The target is a cadherin-like beta sandwich domain-containing protein from Peribacillus simplex.

Target sequence: MNNLTVSSGEWNKSFESNEHTYHIEVDNDISSVEMNATTNASGATIEYDGESSKKVKIKDKAKTAISVTVSKDGERRTYVLVFEKGMDDGNG

Starting minibinder: MIVFERADVYRDGDSPYPLRVQLVFRRPRGEPIRAFAFVKPLGEDYEVIAHLRGGELVGIFRIPRSRFSEAVAVREVRRRVERLFNQ

The two are predicted to dock like this:
Amino acid sequence: MNNLTVSSGEWNKSFESNEHTYHIEVDNDISSVEMNATTNASGATIEYDGESSKKVKIKDKAKTAISVTVSKDGERRTYVLVFEKGMDDGNG
Amino acid sequence: MIVFERADVYRDGDSPYPLRVQLVFRRPRGEPIRAFAFVKPLGEDYEVIAHLRGGELVGIFRIPRSRFSEAVAVREVRRRVERLFNQ
Repeated sequence: MNNLTVSSGEWNKSFESNEHTYHIEVDNDISSVEMNATTNASGATIEYDGESSKKVKIKDKAKTAISVTVSKDGERRTYVLVFEKGMDDGNG
Repeated sequence: MIVFERADVYRDGDSPYPLRVQLVFRRPRGEPIRAFAFVKPLGEDYEVIAHLRGGELVGIFRIPRSRFSEAVAVREVRRRVERLFNQ
């Protein structure tokens, strides 16, 4: 996988292909995030939780995790993104 | 209420997860609950990251290498998923 981006959120570190677990802080008003994974490997398959859908719903006061897998010819790489949203809502 | 149905264990050369687990739980209504777990070596432990399909993080936890087996990993993930739904 050459690159992995998200439509919203602040990454705990920049994406790089040798790091496989990331935590992404999402603002409280964000209810969904679209992921975009790219690869220059012809014929590779990219899956999000084993599916082709790249959009994830972000639950309030919870951590949301999605596994993103790139596979080709029996090789497989998995990245886990953990989205974290407003465990303290600030109104209290 | 959910009822555990099965665990499938994979050693399919994933980088960095030499062991991957999928769990299926039956519900009274609706689609089955599916959970994924990814296991990698980390120092003197194995680290397990487990989450539900479609998003909720079940946990990130460690199992000491001295206590580790596939069965232990499956049991620990199953227990945590059951705790989310049966309490």

Every structure and binding effect described here is predicted by computer rather than measured.

## Mutant 1

R20K/F38S changes two binder strands. Arg20 lies near the target's like-charged Arg76, and Phe38 rests on its Thr78 and Val80. The mutant outperforms the starting design in silico and becomes the parent sequence. Lys20 hydrogen-bonds to the Thr78 backbone, while Ser38 only grazes the target. The binder's Asp8 and Tyr10 now engage Arg76, so eased repulsion may contribute.

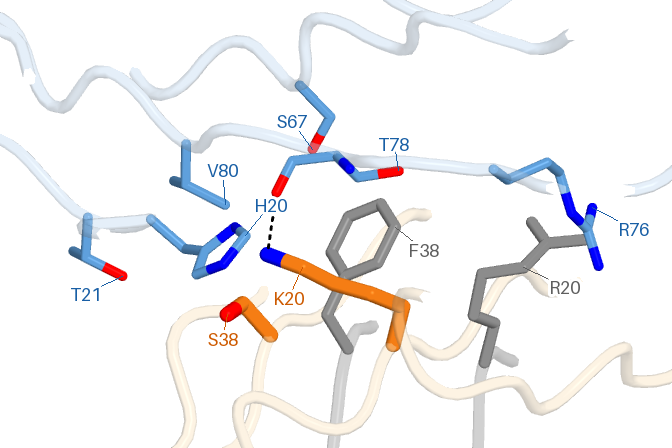
R20K/F38S near target Arg76, Thr78 and Val80, with old side chains in gray, new ones in orange and target residues in blue. Only one of the repeated predictions is pictured each time, with dashes for its possible hydrogen bonds; only those that persist from model to model count as bonds in the text.

## Mutant 2

In H51E/G54A, the outgoing His51 on strand 4 lies against target residues Ala65 to Ser67, hydrogen-bonding to the Ala65 backbone and Ser67. The backbone of loop residue Gly54 bonds to target Asp49. Computed binding drops sharply, and no reliable complex emerges. Glutamate may be repelled by Asp49, or alanine may strain the loop.

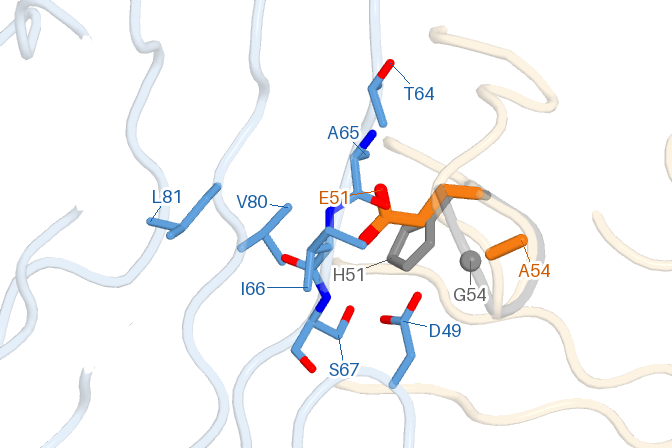
H51E/G54A laid onto the parent's pose, beside target Asp49, Ala65 and Ser67.

## Mutant 3

R11E/H51L/R53L replaces His51, Arg11, which brushes target Arg76, and loop residue Arg53, which bonds to the target's Asp49 backbone and forms a salt bridge with its Glu51. The calculation strongly disfavors this mutant and cannot place it with confidence. Leucine side chains make no hydrogen bonds, a likely handicap on this polar patch.

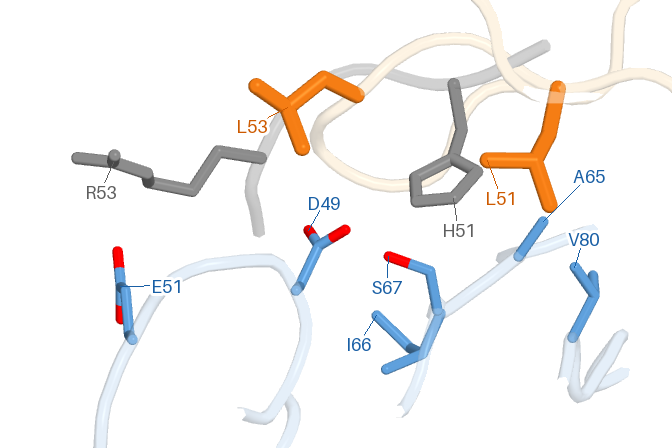
H51L and R53L with target Asp49, Glu51, Ala65 and Ser67.

## Mutant 4

K20N/I49F/G54V alters Lys20, which holds target Thr78, Ile49, which touches target Val82, and Gly54, bonded to target Asp49. It ranks far lower, with no dependable binding geometry. Bulkier residues at 49 and 54 may not fit, but the swaps cannot be separated.

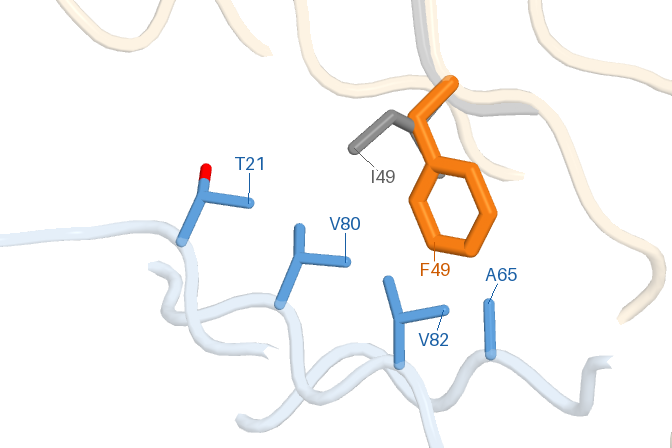
I49F laid onto the parent's pose, near target Thr21, Val80 and Val82.

## Mutant 5

Y10E/S38M/H51Q/R53Y removes Tyr10 from target Arg76 and Thr78, replaces the lightly engaged Ser38, and revisits His51 and Arg53. The predicted effect is strongly negative, and the binder's placement is uncertain. Glutamine and tyrosine can hydrogen-bond, but may not substitute for histidine's shape and arginine's charge.

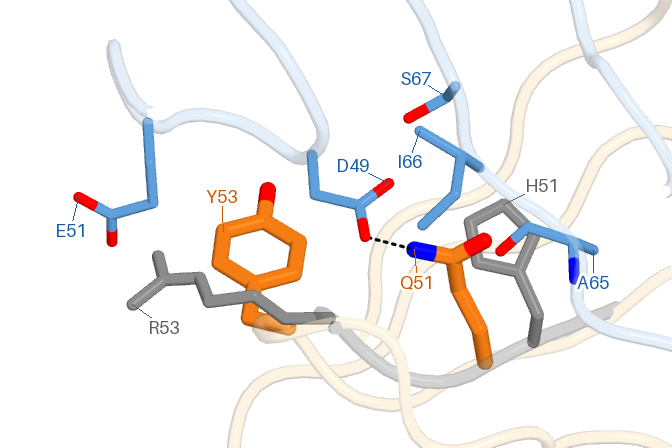
H51Q and R53Y beside target Asp49, Glu51 and Ser67.

## Mutant 6

Y17L/F36L/R53M changes Tyr17, which has no stable target contact, Phe36, which lies on target Asp49 and Ser67, and the salt-bridging Arg53. This mutant underperforms in silico. Leu36 keeps only Ser67, and Met53 touches Asp49 but cannot pair with target Glu51. Both losses probably matter.

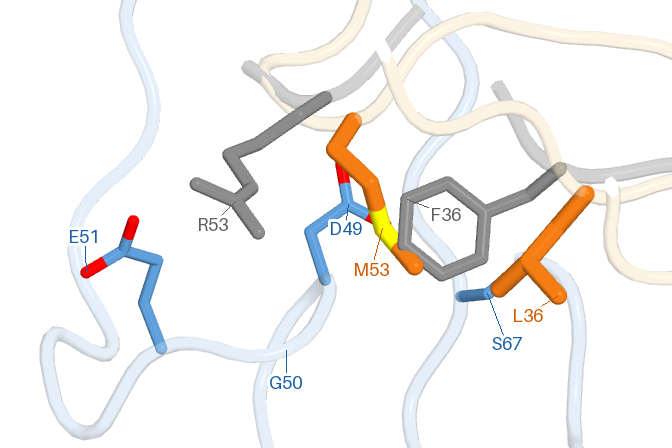
R53M and F36L near target Asp49, Glu51 and Ser67.

## Mutant 7

D8E/K20A/S38Y/K40E spans three strands. Asp8 pairs with target Arg76, Lys20 holds Thr78, and Ser38 and Lys40 just reach Thr21. Computed binding goes up, making this the parent sequence.

Tyr38 spreads over the target's His20, Thr21, Thr78 and Val80 and hydrogen-bonds to His20, while Glu40 bonds to Thr21. Glu8 and Ala20 largely let go, but the binder's Asp12 settles on Thr78 and Gly13 pairs backbone to backbone with Arg76. A broad ring with a polar tip plausibly suits this mixed surface, though no swap is tested alone.

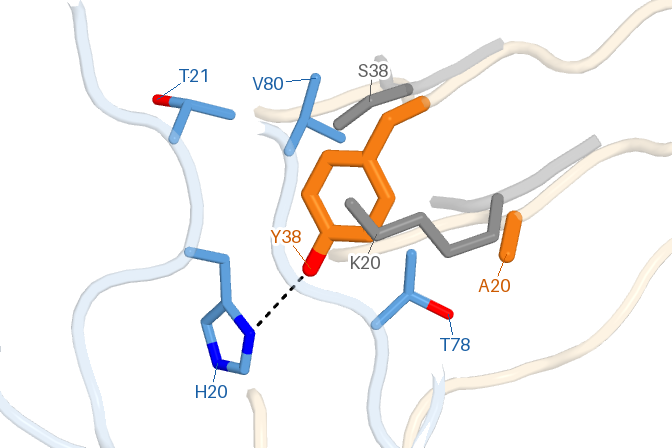
S38Y and K20A with target His20, Thr21, Thr78 and Val80.

## Mutant 8

E40S/G55Q replaces Glu40, bonded to target Thr21, and loop residue Gly55, whose backbone pairs with that of target Ala65. The mutant ranks much lower. Ser40 scarcely reaches Thr21. Gln55 finds the target's Val56, Lys57 and Ile66 but loses the backbone pairing, which these new contacts apparently cannot replace.

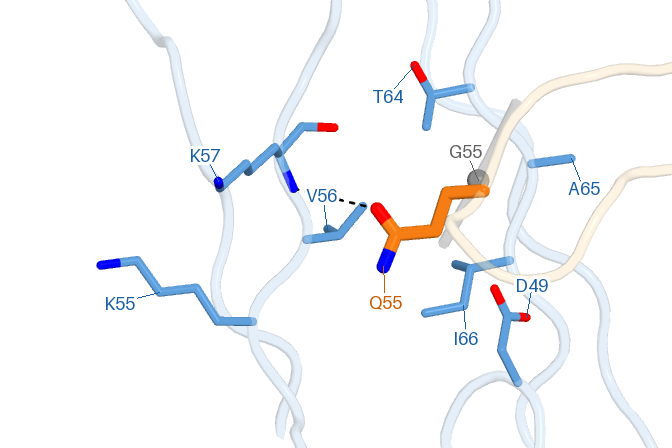
G55Q among target Val56, Lys57, Ala65 and Ile66.

## Mutant 9

G55Q/L57M combines the same Gly55 swap with one at Leu57, a loop residue resting on target Lys63. It is heavily disfavored by the calculation. Met57 keeps Lys63 and adds Ala65, but Gln55 again lacks the backbone bond, and the binder's Asp12 and Gly13 lose contacts. Two setbacks sharing G55Q suggest that this close approach needs glycine.

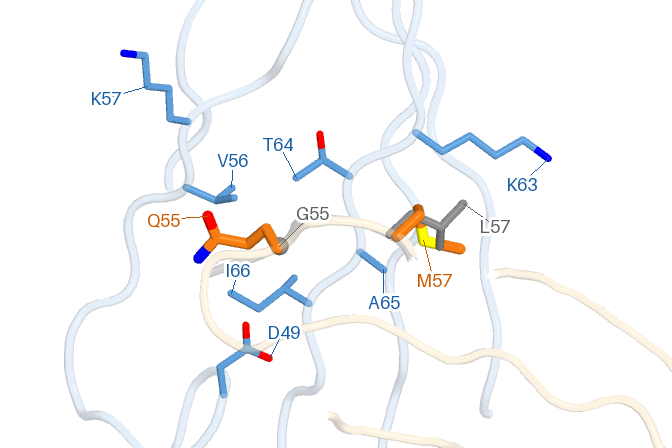
G55Q/L57M near target Val56, Lys63, Ala65 and Ile66.

## Mutant 10

Y10F/D12R alters Tyr10, lying on target Arg76, and loop residue Asp12, which touches Arg77 and hydrogen-bonds to both the side chain and backbone of Thr78. Computed binding falls steeply. Phe10 retains its contact. Arg12 bonds to target His20, but abandons Thr78 and brings positive charge near Arg77, making it the likelier cause.

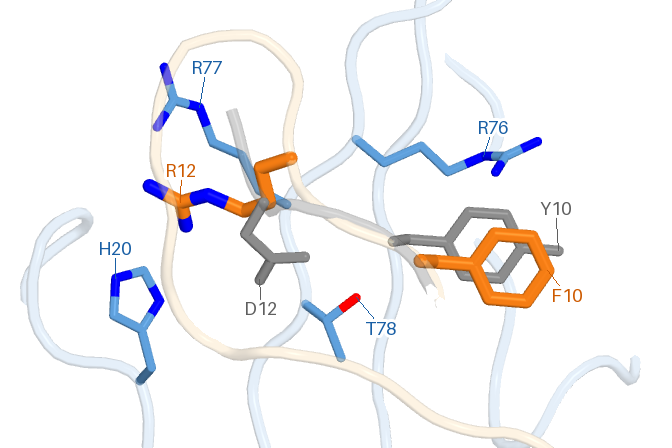
Y10F/D12R with target His20, Arg76, Arg77 and Thr78.

## Mutant 11

D14Q/Y38S/I49F changes Asp14, without a stable contact here, the broadly engaged Tyr38, and Ile49, which covers target Thr21, Val80 and Val82. The mutant underperforms badly in silico and yields no trustworthy complex. Serine at 38 worked in an earlier parent, but that one had Lys20, so the ring may matter more now. Phe49 is also suspect.

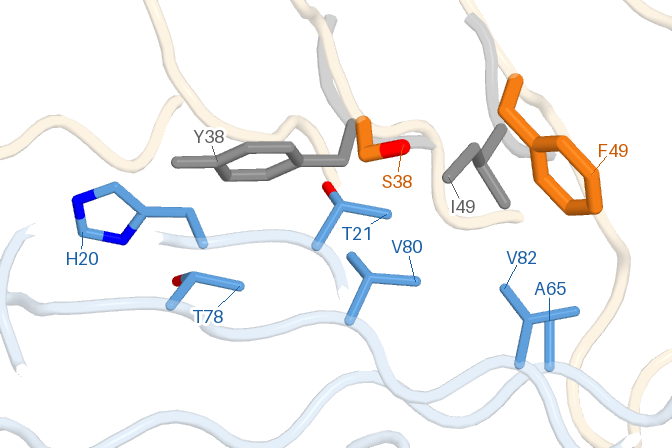
Y38S and I49F near target His20, Thr21, Val80 and Val82.

## Mutant 12

Y10W/A20S swaps Tyr10, on target Arg76, and Ala20, which skims Thr78. The predicted effect is about neutral, and the parent sequence stays. Trp10 still lies on Arg76 and Ser20 bonds to Thr78, perhaps offsetting the binder's loss of Asp12 packing and the Gly13 backbone bond.

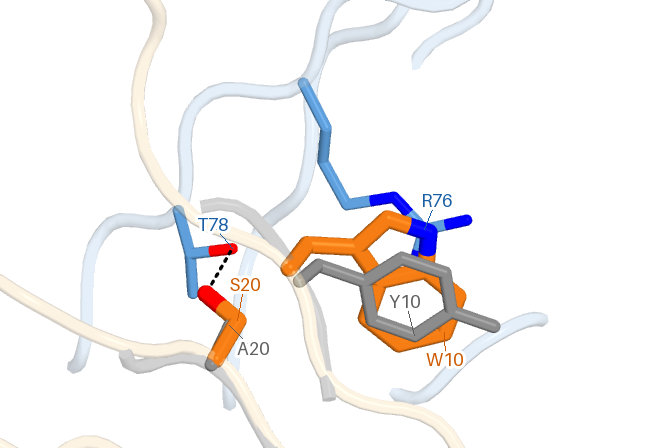
Y10W/A20S beside target Arg76 and Thr78.

## Mutant 13

D12W/S15H/F36K replaces Asp12 at target Thr78, the unengaged loop residue Ser15, and Phe36 on target Asp49 and Ser67. It ranks far below the parent sequence. Trp12 and His15 both touch target Arg77, and Lys36 forms a salt bridge with Asp49. However, the hydrogen bonds from binder positions 12 and 13 disappear and Tyr38 leaves target His20, which probably outweighs the gains.

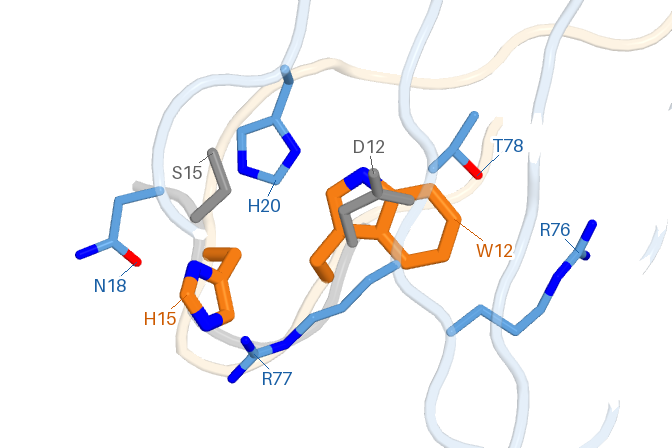
D12W and S15H near target Arg76, Arg77 and Thr78.

## Mutant 14

S15A/F36N/L52K/R53A changes Ser15 and three residues facing target Asp49: Phe36, the marginally involved Leu52, and Arg53, which also pairs with target Glu51. Computed binding goes down. Asn36 hydrogen-bonds to Asp49, but Lys52 and Ala53 make only glancing contact. As with R53M, the missing salt bridge is a plausible reason.

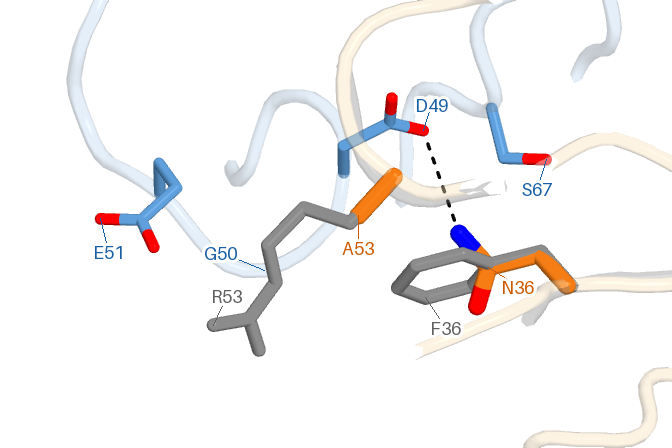
F36N and R53A with target Asp49, Glu51 and Ser67.

## Mutant 15

Y10Q/S15H/Y38Q/H51L replaces Ser15 and three rings: Tyr10 on target Arg76, Tyr38 around Thr21 and Val80, and His51 along Ala65 to Ser67. The calculation disfavors it by a wide margin. Gln38 bonds to target His20 and Thr21 but leaves Thr78, Gln10 hardly reaches Arg76, and Leu51 merely touches Ala65. Reduced coverage and the lost histidine bonds likely add up.

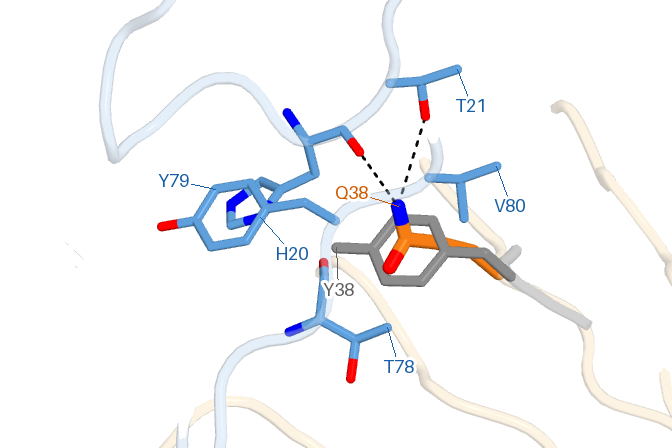
Y38Q beside target His20, Thr21, Thr78 and Val80.

## Mutant 16

G13A/S15D/L57F alters three loop residues: Gly13, backbone-paired with target Arg76, the unengaged Ser15, and Leu57, on target Lys63. The mutant ranks higher and becomes the parent sequence. Phe57 extends across Lys63, Ala65 and Val82, whose nonpolar surfaces should suit a larger ring. Ala13 keeps the backbone bond, and the binder's Asp14 now engages target His20. Asp15 makes no lasting contact, so any benefit from it would be indirect.

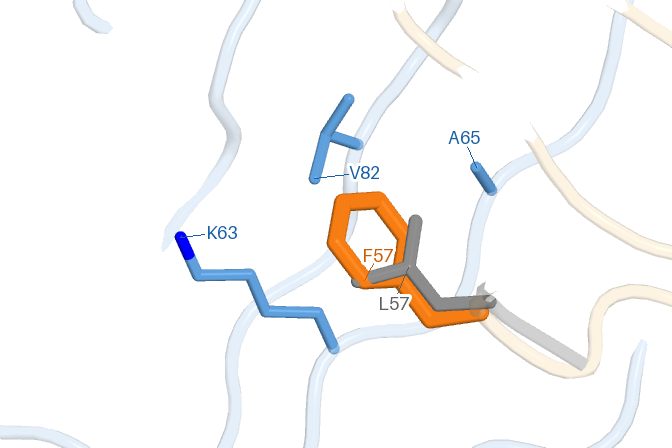
L57F with target Lys63, Ala65 and Val82.

## Mutant 17

Y10M/D14A/F36L/G55K changes Tyr10 on target Arg76, Phe36 on Asp49 and Ser67, Gly55 at the Ala65 backbone, and Asp14, which now bonds to His20 and forms a salt bridge with Arg77. The predicted effect is severely negative, with no credible docked structure. The result fits a need for glycine at 55, although all four swaps disturb contacts.

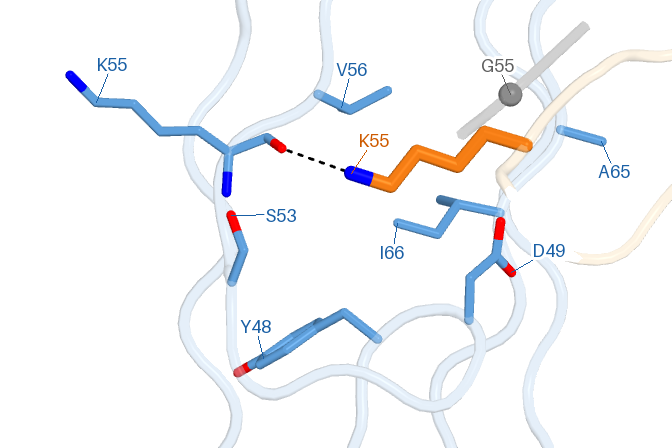
G55K near target Asp49, Val56, Ala65 and Ile66.

## Mutant 18

A13G/L52M restores glycine where Ala13 pairs with the target's Arg76 backbone, and replaces Leu52, which skims Asp49 and Ala65. It underperforms the parent sequence in silico. Met52 behaves much like leucine, whereas Gly13 loses the backbone bond and the binder's Asp12 and Asp14 shed hydrogen bonds. Alanine, being less flexible, may steady this loop.

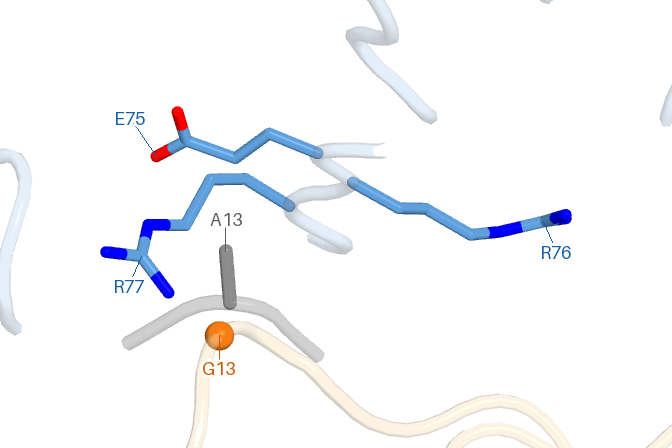
A13G beside target Arg76 and Arg77.

## Mutant 19

D12N/H51R replaces Asp12, bonded to target Thr78, and His51, bonded to target Ala65 and Ser67. Computed binding goes down substantially. Asn12 keeps the bond to the Thr78 backbone but not to its side chain, and binder Asp14 leaves target His20. Arg51 gains a salt bridge with Asp49 yet loses the Ala65 bond and Ile66 contact. Precise fit seems to count for more than the added ion pair.

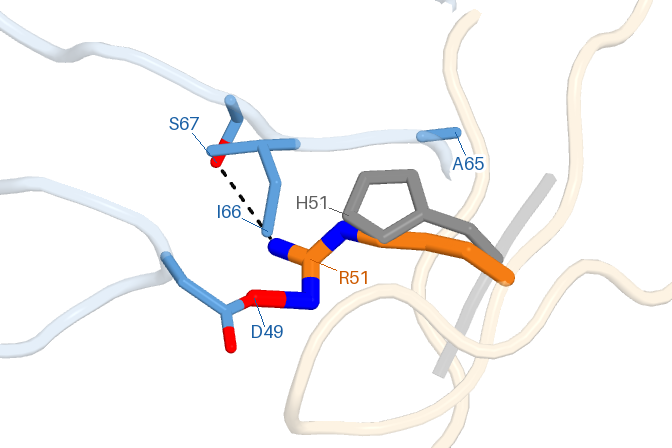
H51R with target Asp49, Ala65, Ile66 and Ser67.

## What the target wants

The best design is mutant 16, which ranks far above the start and has a confidently predicted interface. It carries D8E/G13A/S15D/R20A/F38Y/K40E/L57F.

Final sequence: MIVFERAEVYRDADDPYPLAVQLVFRRPRGEPIRAFAYVEPLGEDYEVIAHLRGGEFVGIFRIPRSRFSEAVAVREVRRRVERLFNQ

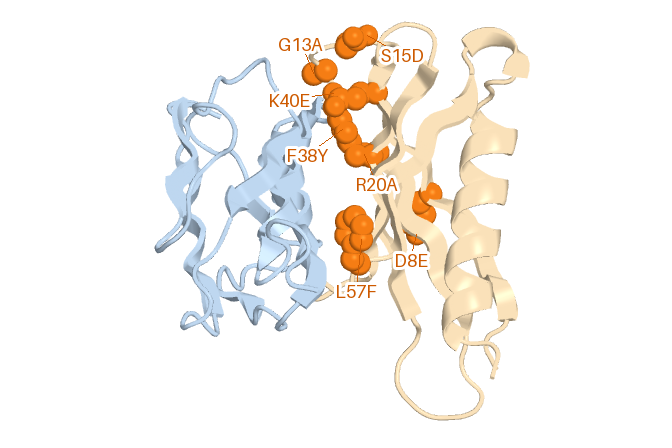
The final complex, with the target in pale blue, the binder in pale orange and side chains that differ from the start as orange spheres.

Because swaps always came in groups, the preferences at single positions are inferences. Near the target's Arg76, Arg77 and Thr78, the predictions favor an aromatic residue at binder position 10 and an acidic loop with Asp12, Ala13 and Asp14. Across target His20, Thr21, Val80 and Val82, they favor Tyr38 and a compact hydrophobic Ile49, with Glu40 bonding to Thr21. Phe57 covers the neighboring patch at Lys63 and Ala65.

Along target Ala65 to Ser67 and the acidic Asp49 and Glu51, the preferred binder residues are Phe36, hydrogen-bonding His51, positively charged Arg53, and glycines at 54 and 55 that bring the backbone close. Every mutant altering one of these ranks lower.

The predictions argue against side chains on those glycines, a ring at 49, an uncharged residue at 53, and positive charge or bulk at 12. Above all, they disfavor trading hydrogen bonds to the target's backbone for extra side-chain contact.